Designing a nanobody against a SnoaL-like domain-containing protein

The target sequence: MTTRTSDARAVLERYLDALTEGRLDAIADSFTEDATWCLHGDLPLSGIRWGREDIMSFLVGAGSLYEPGTQQFDFGTLIAEGDTAVLEWRVRGIASATGLPYDNEYCGIFEIVDGRISAVREYLDSLHASEVLFTPERV

The starting nanobody, numbered sequentially along its chain: QVQLQESGGGLVQPGGSLRLSCAASGSSIESNIVGWYRQAPGKQREPVAISAGPGIILYAEPVKGRFTISRDNAQNKVYLQMNSLKPEDTAVYYCWLFKVEKNERSWGQGTQVTVSS

Modelled complex:
């Protein structure tokens, strides 16, 4: 397999294109069958997804937190070395649960195996996400 | 505890139509993400259509324009209207439901769709 950029950068860029276009089959195919995705922190969606199907549920779930048409991604720094890529990005939107504006900065580490994403470790401002994207627990 | 039961599968000719139904119990579909996956023999289960909320509906490229996902919140059911069926649509079709706030998925038992002349 031949690429004009590093394999890691090219794989990540293809995934980001599929994600922004909402192409379910292309998004799913971006991951190895046993891939993992860890969202760090203590949010309702925090934790480790094991396998492609769990990751798809997680990604669709994350996208569903916004009022339709309001979610905006801005991709920033992308550094690729060997089979690892690091991406910073910004997400803005109107949160469906609270009606409040959401504006957060993310960092993710993507590991690549055989042209597919095999692991992701994702970080963000958990306090902002907790206060804006999710309904507070009621007792 | 969420239970999903699919129905409506069967044998159909190429170019035909089927409507799959998924009855949910143990949780409301209204506040949850619902969708359909399929698995052909010898292949991995793949996403087909997902309804993630009001105005948020996603399709796999091979079915776009031919399949339509919809909901009936009052009856707590999810549907997949499949038109212009092709032999490559032959698979077991699974309903699924995802509770975002609990990070929990539920699967139905599947219904067979066979497209053959």
């Amino acid at each position: 397999m031949t690429t004009r950029t590093s394999d890691a950068r090219a794989v990540l860029e293809r995934y980001l294109d599929a994600l922004t276009e909402g192409r379910l089959d292309a998004i799913a195919d971006s991951f190895t069958e046993d891939a993992t995705w860890c969202l760090h922190g203590d949010l309702p969606l925090s934790g480790i997804r094991w396998g492609r199907e769990d990751i798809m549920s997680f990604l669709v779930g994350a996208g569903s937190l916004y009022e339709p048409g309001t979610q905006q991604f801005d991709f920033g720094t992308l550094i690729a070395e060997g089979d690892t890529a690091v991406l910073e990005w910004r997400v803005r939107g109107i949160a469906s649960a609270t009606g409040l504006p959401y504006d957060n900065e993310y960092c993710g580490i993507f590991e690549i195996v055989d042209g597919r994403i095999s692991a992701v470790r994702e970080y963000l401002d958990s306090l902002h996400a907790s206060e804006v994207l999710f309904t507070p627990e009621r007792v | 505890q969420v239970q999903l039961q699919e129905s409506g599968g069967g044998l159909v000719q190429p170019g035909g139509s089927l409507r799959l139904s998924c009855a949910a119990s143990g949780s409301s579909i209204e506040s949850n993400i619902v969708g359909w996956y399929r698995q052909a023999p010898g292949k991995q289960r793949e996403p087909v259509a997902i309804s993630a909320g009001p105005g948020i509906i996603l399709y796999a490229e091979p079915v776009k324009g031919r399949f339509t996902i919809s909901r009936d919140n009052a009856q707590n059911k999810v549907y997949l209207q499949m038109n212009s069926l092709k032999p490559e649509d032959t698979a077991v079709y699974y309903c699924w439901l995802f509770k975002v706030e609990k990070n929990e998925r539920s699967w139905g038992q599947g219904t067979q769709v066979t497209v053959s002349s």

Nothing here was measured in a lab: all structures and effects on binding are model predictions.

Does Leu58→Gly weaken or strengthen binding? Leu58, in the nanobody's CDR2, rests against the target's Leu24. Predicted binding weakens sharply, and the model finds no reliable way to dock the mutant. Glycine removes a hydrophobic contact and loosens the backbone, and either could be responsible.

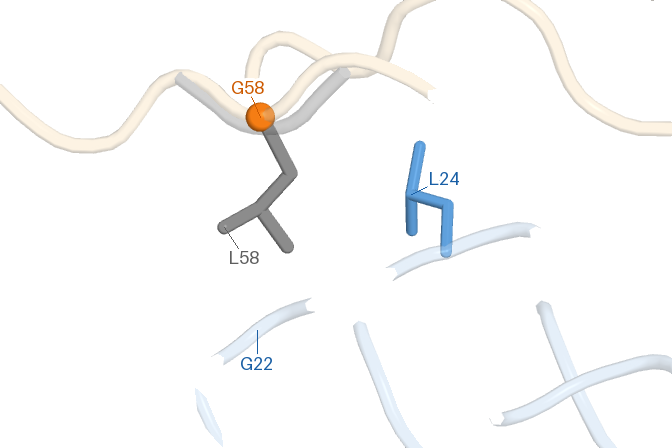
Leu58→Gly overlaid on the starting pose near target Gly22 and Leu24, with the old side chain gray, the new residue orange and the target blue. In every panel, a dashed line is a polar contact in that particular model; the text goes by what most predictions agree on, which may be fewer bonds.

Is pairing Ser28→Thr with Ile33→Val good or bad for binding? Both lie in CDR1, where Ser28 has no lasting contact and Ile33 leans on the target's Val60 and Ser64. Good, the model says, and this mutant becomes the incumbent, the design to beat. Thr28 stays clear of the target, Val33 only grazes its Val60, Gly61 and Ser64, and the nanobody's Val100 picks up target Leu65. The smaller side chain may fit the helix better, but neither mutation can be credited separately.

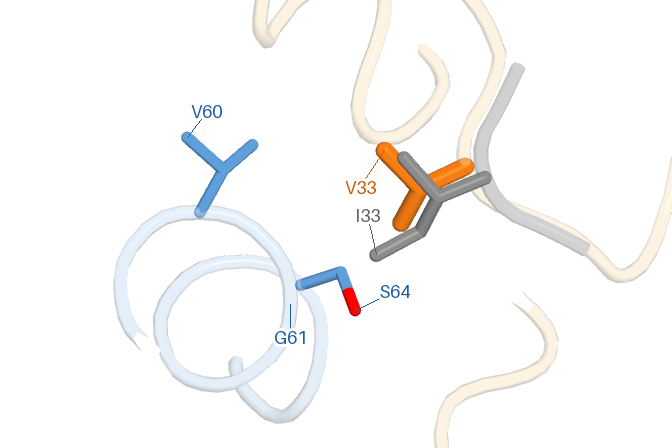
Ile33→Val beside target Val60, Gly61 and Ser64.

How does predicted affinity change with Ile56→Val? This CDR2 isoleucine sits against Pro68 in a target loop. Predicted affinity falls. Valine, one carbon shorter, makes no lasting contact, so the extra reach probably matters.

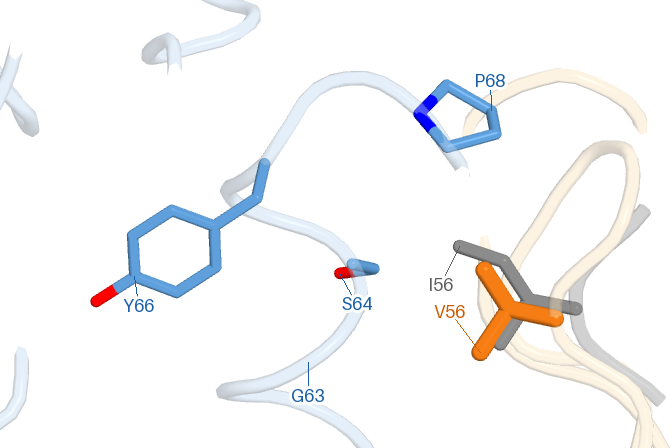
Ile56→Val near target Gly63, Ser64, Tyr66 and Pro68.

Does Ala52→Ile weaken or strengthen binding? Ala52, in CDR2, just brushes the target's Val60 and Ser64. Predicted binding strengthens, making this the incumbent. Ile52 settles against target Val60, Gly63 and Ser64. Glycine and serine leave room on a helix surface, and the larger hydrophobic side chain likely fills it.

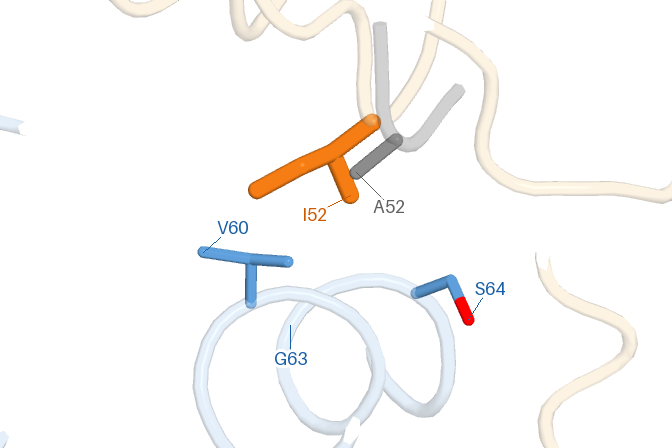
Ala52→Ile beside target Val60, Gly63 and Ser64.

Is Leu58→Tyr good or bad for binding? In the incumbent, Leu58 contacts the target's Gly22 as well as Leu24. It is predicted to be very bad, leaving no trustworthy pose. Since glycine also fared poorly, the site seems to need a particular size and shape, which a rigid ring may exceed.

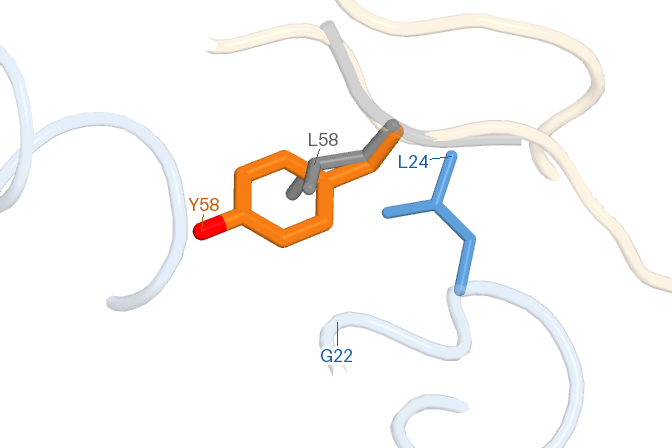
Leu58→Tyr overlaid on the incumbent's pose near target Gly22 and Leu24.

What happens to predicted affinity with Asn103→Gln? This CDR3 asparagine lies against the target's Leu45. Predicted affinity rises substantially, and the mutant takes over as incumbent. Gln103 keeps that contact and hydrogen-bonds to Arg49 on a target strand, while the nanobody's Leu58 loses touch with target Gly22. The extra methylene may place the amide more comfortably, though asparagine made a bond to Arg49 in the starting design too.

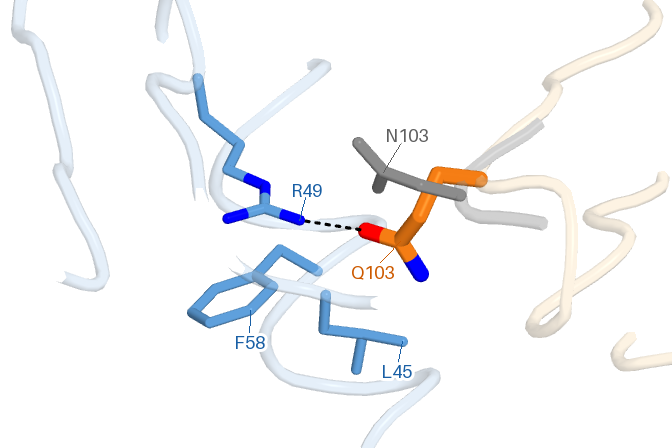
Asn103→Gln near target Leu45, Arg49 and Phe58.

Does Phe98→Leu weaken or strengthen binding? The CDR3 ring lies over the target's Ser57 and Gly61. Binding is predicted to weaken greatly. Leu98 reaches only Ser57, and other contacts go too: nanobody Ile52 with target Gly63, Val100 with target Gly61, and Gln103's bond to target Arg49. A new bond from the nanobody's Arg105 to the backbone of target Glu53 does not compensate. A flat ring probably covers the helix at a glycine better than a branched chain can.

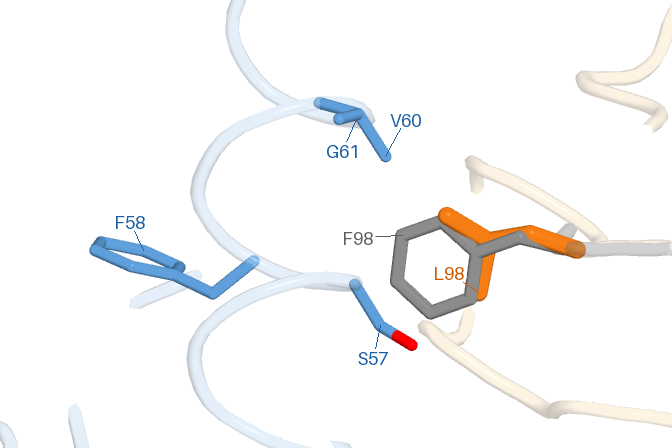
Phe98→Leu beside target Ser57, Phe58, Val60 and Gly61.

Is combining Pro54→Glu with Phe98→Leu good or bad for binding? Pro54, in CDR2, skims the target's Pro68, while Phe98 covers its Ser57 and Gly61. The prediction is very bad. Glu54 finds no steady partner, and the nanobody's Leu98 and Val100 both lose target Gly61, despite a few new contacts elsewhere. Removing the ring was already costly alone, so it could explain the whole drop.

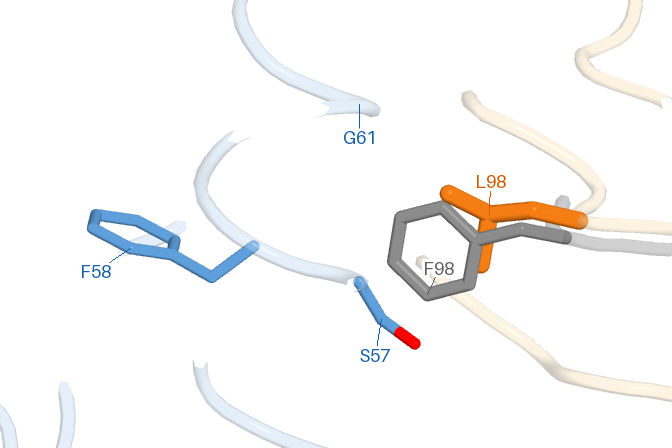
Phe98→Leu in the double mutant, near target Ser57, Phe58 and Gly61.

How does predicted affinity respond to Ile52→Ser? Ile52 occupies the patch formed by target Val60, Gly63 and Ser64. Predicted affinity falls steeply, and the docking becomes uncertain. Serine is small and polar, so this result, like the gain over alanine, suggests that the patch favors hydrophobic bulk.

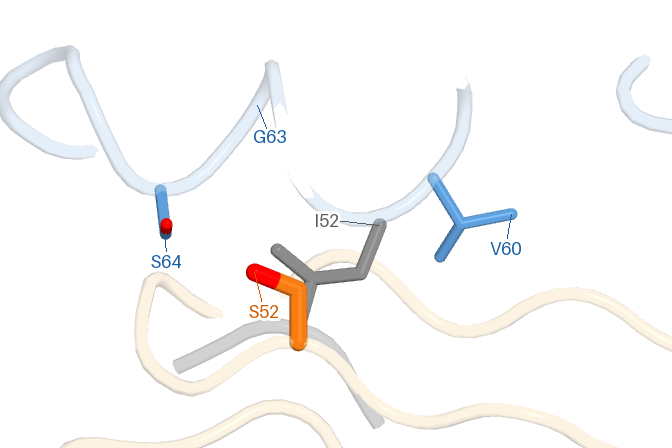
Ile52→Ser near target Val60, Gly63 and Ser64.

Do Pro54→Glu and Leu58→Gly together weaken or strengthen binding? The proline lightly touches the target's Pro68, and the leucine presses on its Leu24. Predicted binding weakens drastically, with no dependable pose to inspect. Glycine at 58 did the same to the starting design, making it the likelier cause.

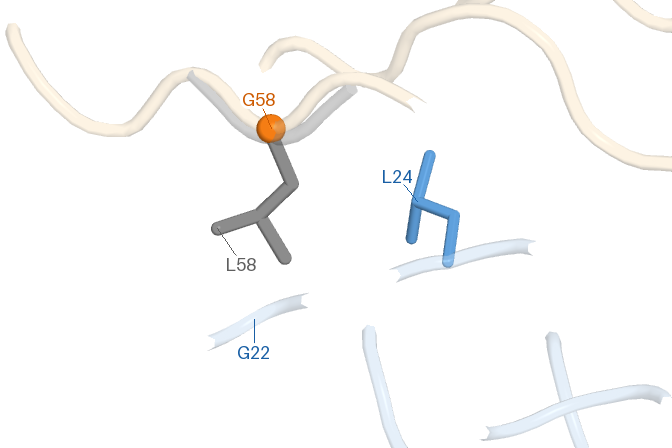
Leu58→Gly in the double mutant, overlaid on the incumbent's pose near target Gly22 and Leu24.

Is Pro54→Glu by itself good or bad for binding? The proline offers only that glancing contact with target Pro68. The prediction is neither good nor bad, and the incumbent stays. Glu54 has no lasting contact with the target, so this position appears peripheral. The losses in both double mutants therefore probably came from the accompanying mutations.

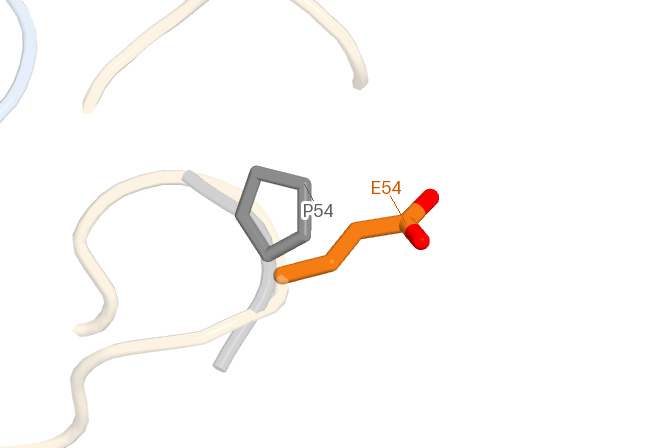
Pro54→Glu, with no target residue close enough to be drawn.

What does Leu58→Gly alone do to the incumbent's predicted affinity? Leu58 still rests on the target's Leu24. Predicted affinity plunges, and again the model cannot place the nanobody with confidence. The gains made elsewhere apparently cannot substitute for this leucine.

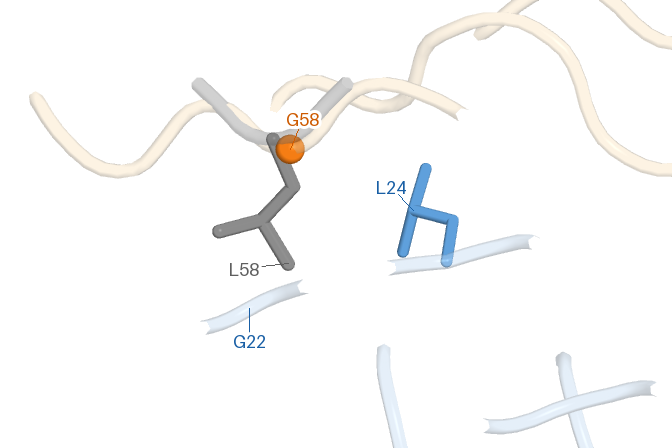
Leu58→Gly near target Gly22 and Leu24.

Do Leu58→Asn and Gln103→Trp together weaken or strengthen binding? Leu58 meets the target's Leu24, while Gln103 touches its Leu45 and bonds to its Arg49. Predicted binding weakens severely, and no convincing complex emerges. Asparagine brings a polar group to a hydrophobic contact, and tryptophan swaps a flexible amide for a bulky ring. Either or both could be at fault.

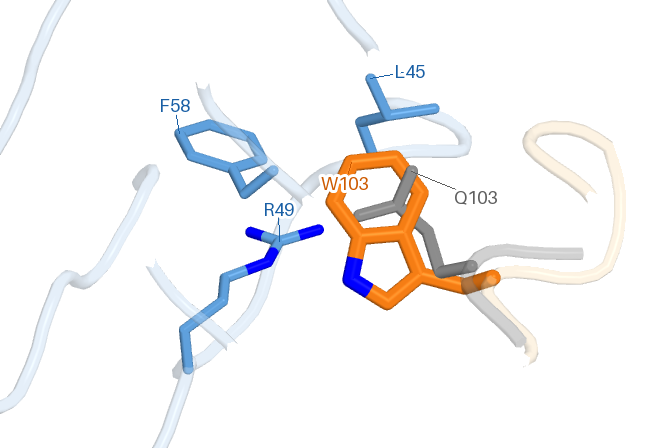
Gln103→Trp in the double mutant, overlaid on the incumbent's pose near target Leu45, Arg49 and Phe58.

Is Val33→Ala good or bad for binding? This CDR1 valine makes only light contact with the target's Val60, Gly61 and Ser64. Very bad, according to the model. Ala33 grazes Gly61 alone, although a few contacts appear elsewhere. Such light touches hardly explain so large a loss; valine may also support the neighboring nanobody loops in a way alanine cannot.

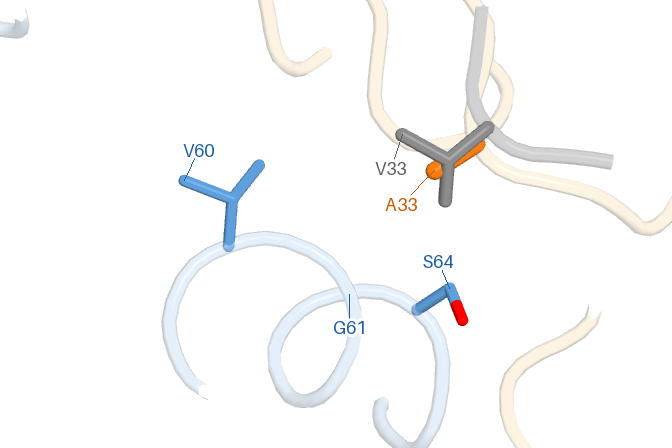
Val33→Ala beside target Val60, Gly61 and Ser64.

Where does predicted affinity go with Lys99→Ile? Lys99 lies in CDR3 and has no steady contact with the target. Predicted affinity falls. Ile99 makes no steady contact either, so the contacts offer no explanation, though a change in loop shape or overall charge is possible.

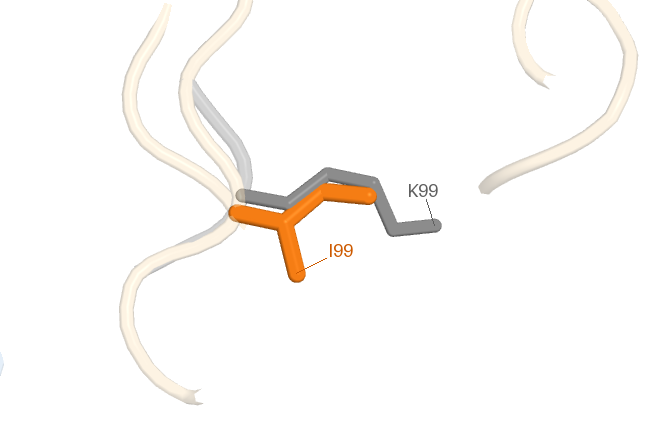
Lys99→Ile, with no target residue close enough to be drawn.

Do Tyr59→Asp and Gln103→Asn together weaken or strengthen binding? Tyr59, in CDR2, forms a backbone-to-backbone hydrogen bond with the target's Leu24, and Gln103 engages its Leu45 and Arg49. Predicted binding weakens markedly. Both new residues keep those contacts, and the nanobody's Trp107 loses target Glu53 while a few other contacts form. Asparagine at 103 was already much poorer than glutamine, so that reversal may suffice, leaving the role of Asp59 unclear. Since asparagine bonds to Arg49 here, that bond alone cannot explain glutamine's advantage.

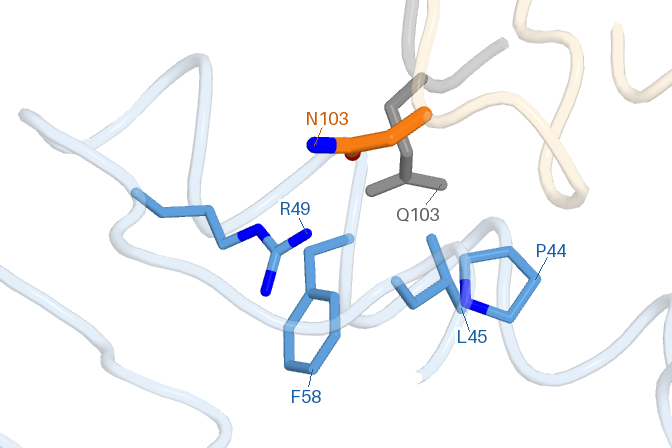
Gln103→Asn in the double mutant, near target Pro44, Leu45, Arg49 and Phe58.

Is Trp96→Ile good or bad for binding? Trp96, at the base of CDR3, lies against the target's Ser57 and Val60. It is predicted to be very bad, and the model no longer settles on a pose. Isoleucine is hydrophobic too, so the broad surface of the indole ring is probably what counts.

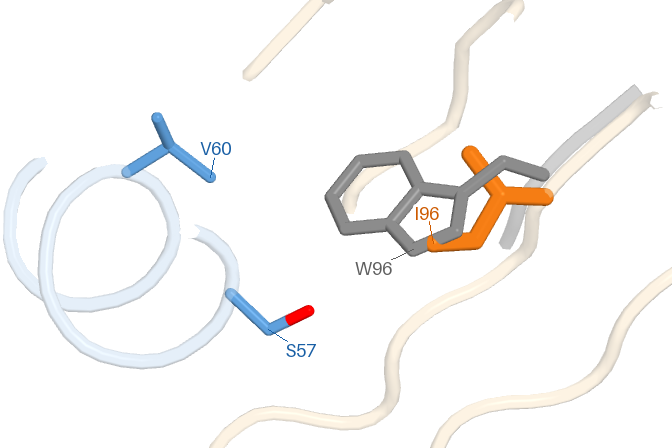
Trp96→Ile near target Ser57 and Val60.

The best design overall carries Ser28→Thr, Ile33→Val, Ala52→Ile and Asn103→Gln. It is predicted to bind far better than the starting nanobody, with a confidently modelled interface.

Its sequence: QVQLQESGGGLVQPGGSLRLSCAASGSTIESNVVGWYRQAPGKQREPVAISIGPGIILYAEPVKGRFTISRDNAQNKVYLQMNSLKPEDTAVYYCWLFKVEKQERSWGQGTQVTVSS

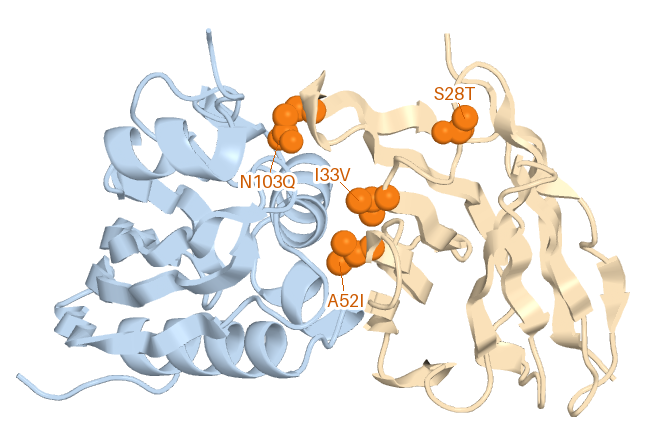
The final complex, with the target pale blue, the nanobody pale orange and the side chains that differ from the start as orange spheres.

The predictions favor a binder that covers the target's helical surface from Ser57 to Ser64 with well-fitted hydrophobic side chains. On the nanobody, that means aromatic rings at 96 and 98, isoleucine at 52 and more bulk than alanine at 33. They also favor leucine at 58 against target Leu24, isoleucine over valine at 56 toward target Pro68, and glutamine at 103 beside target Leu45 and Arg49.

Other modelled contacts were never tested by mutation. The nanobody's Arg45 forms a salt bridge with target Glu53, and its Arg105 with target Glu53 and Asp54. Its Gln44 bonds to target Glu33, while its Pro47 and Ile50 help cover target Leu24.

The predictions argue against shrinking the hydrophobic contacts, putting serine at nanobody position 52, placing glycine or tyrosine at 58, or trading Lys99 for isoleucine. Position 54, at the edge of the interface, accepts glutamate with little predicted change.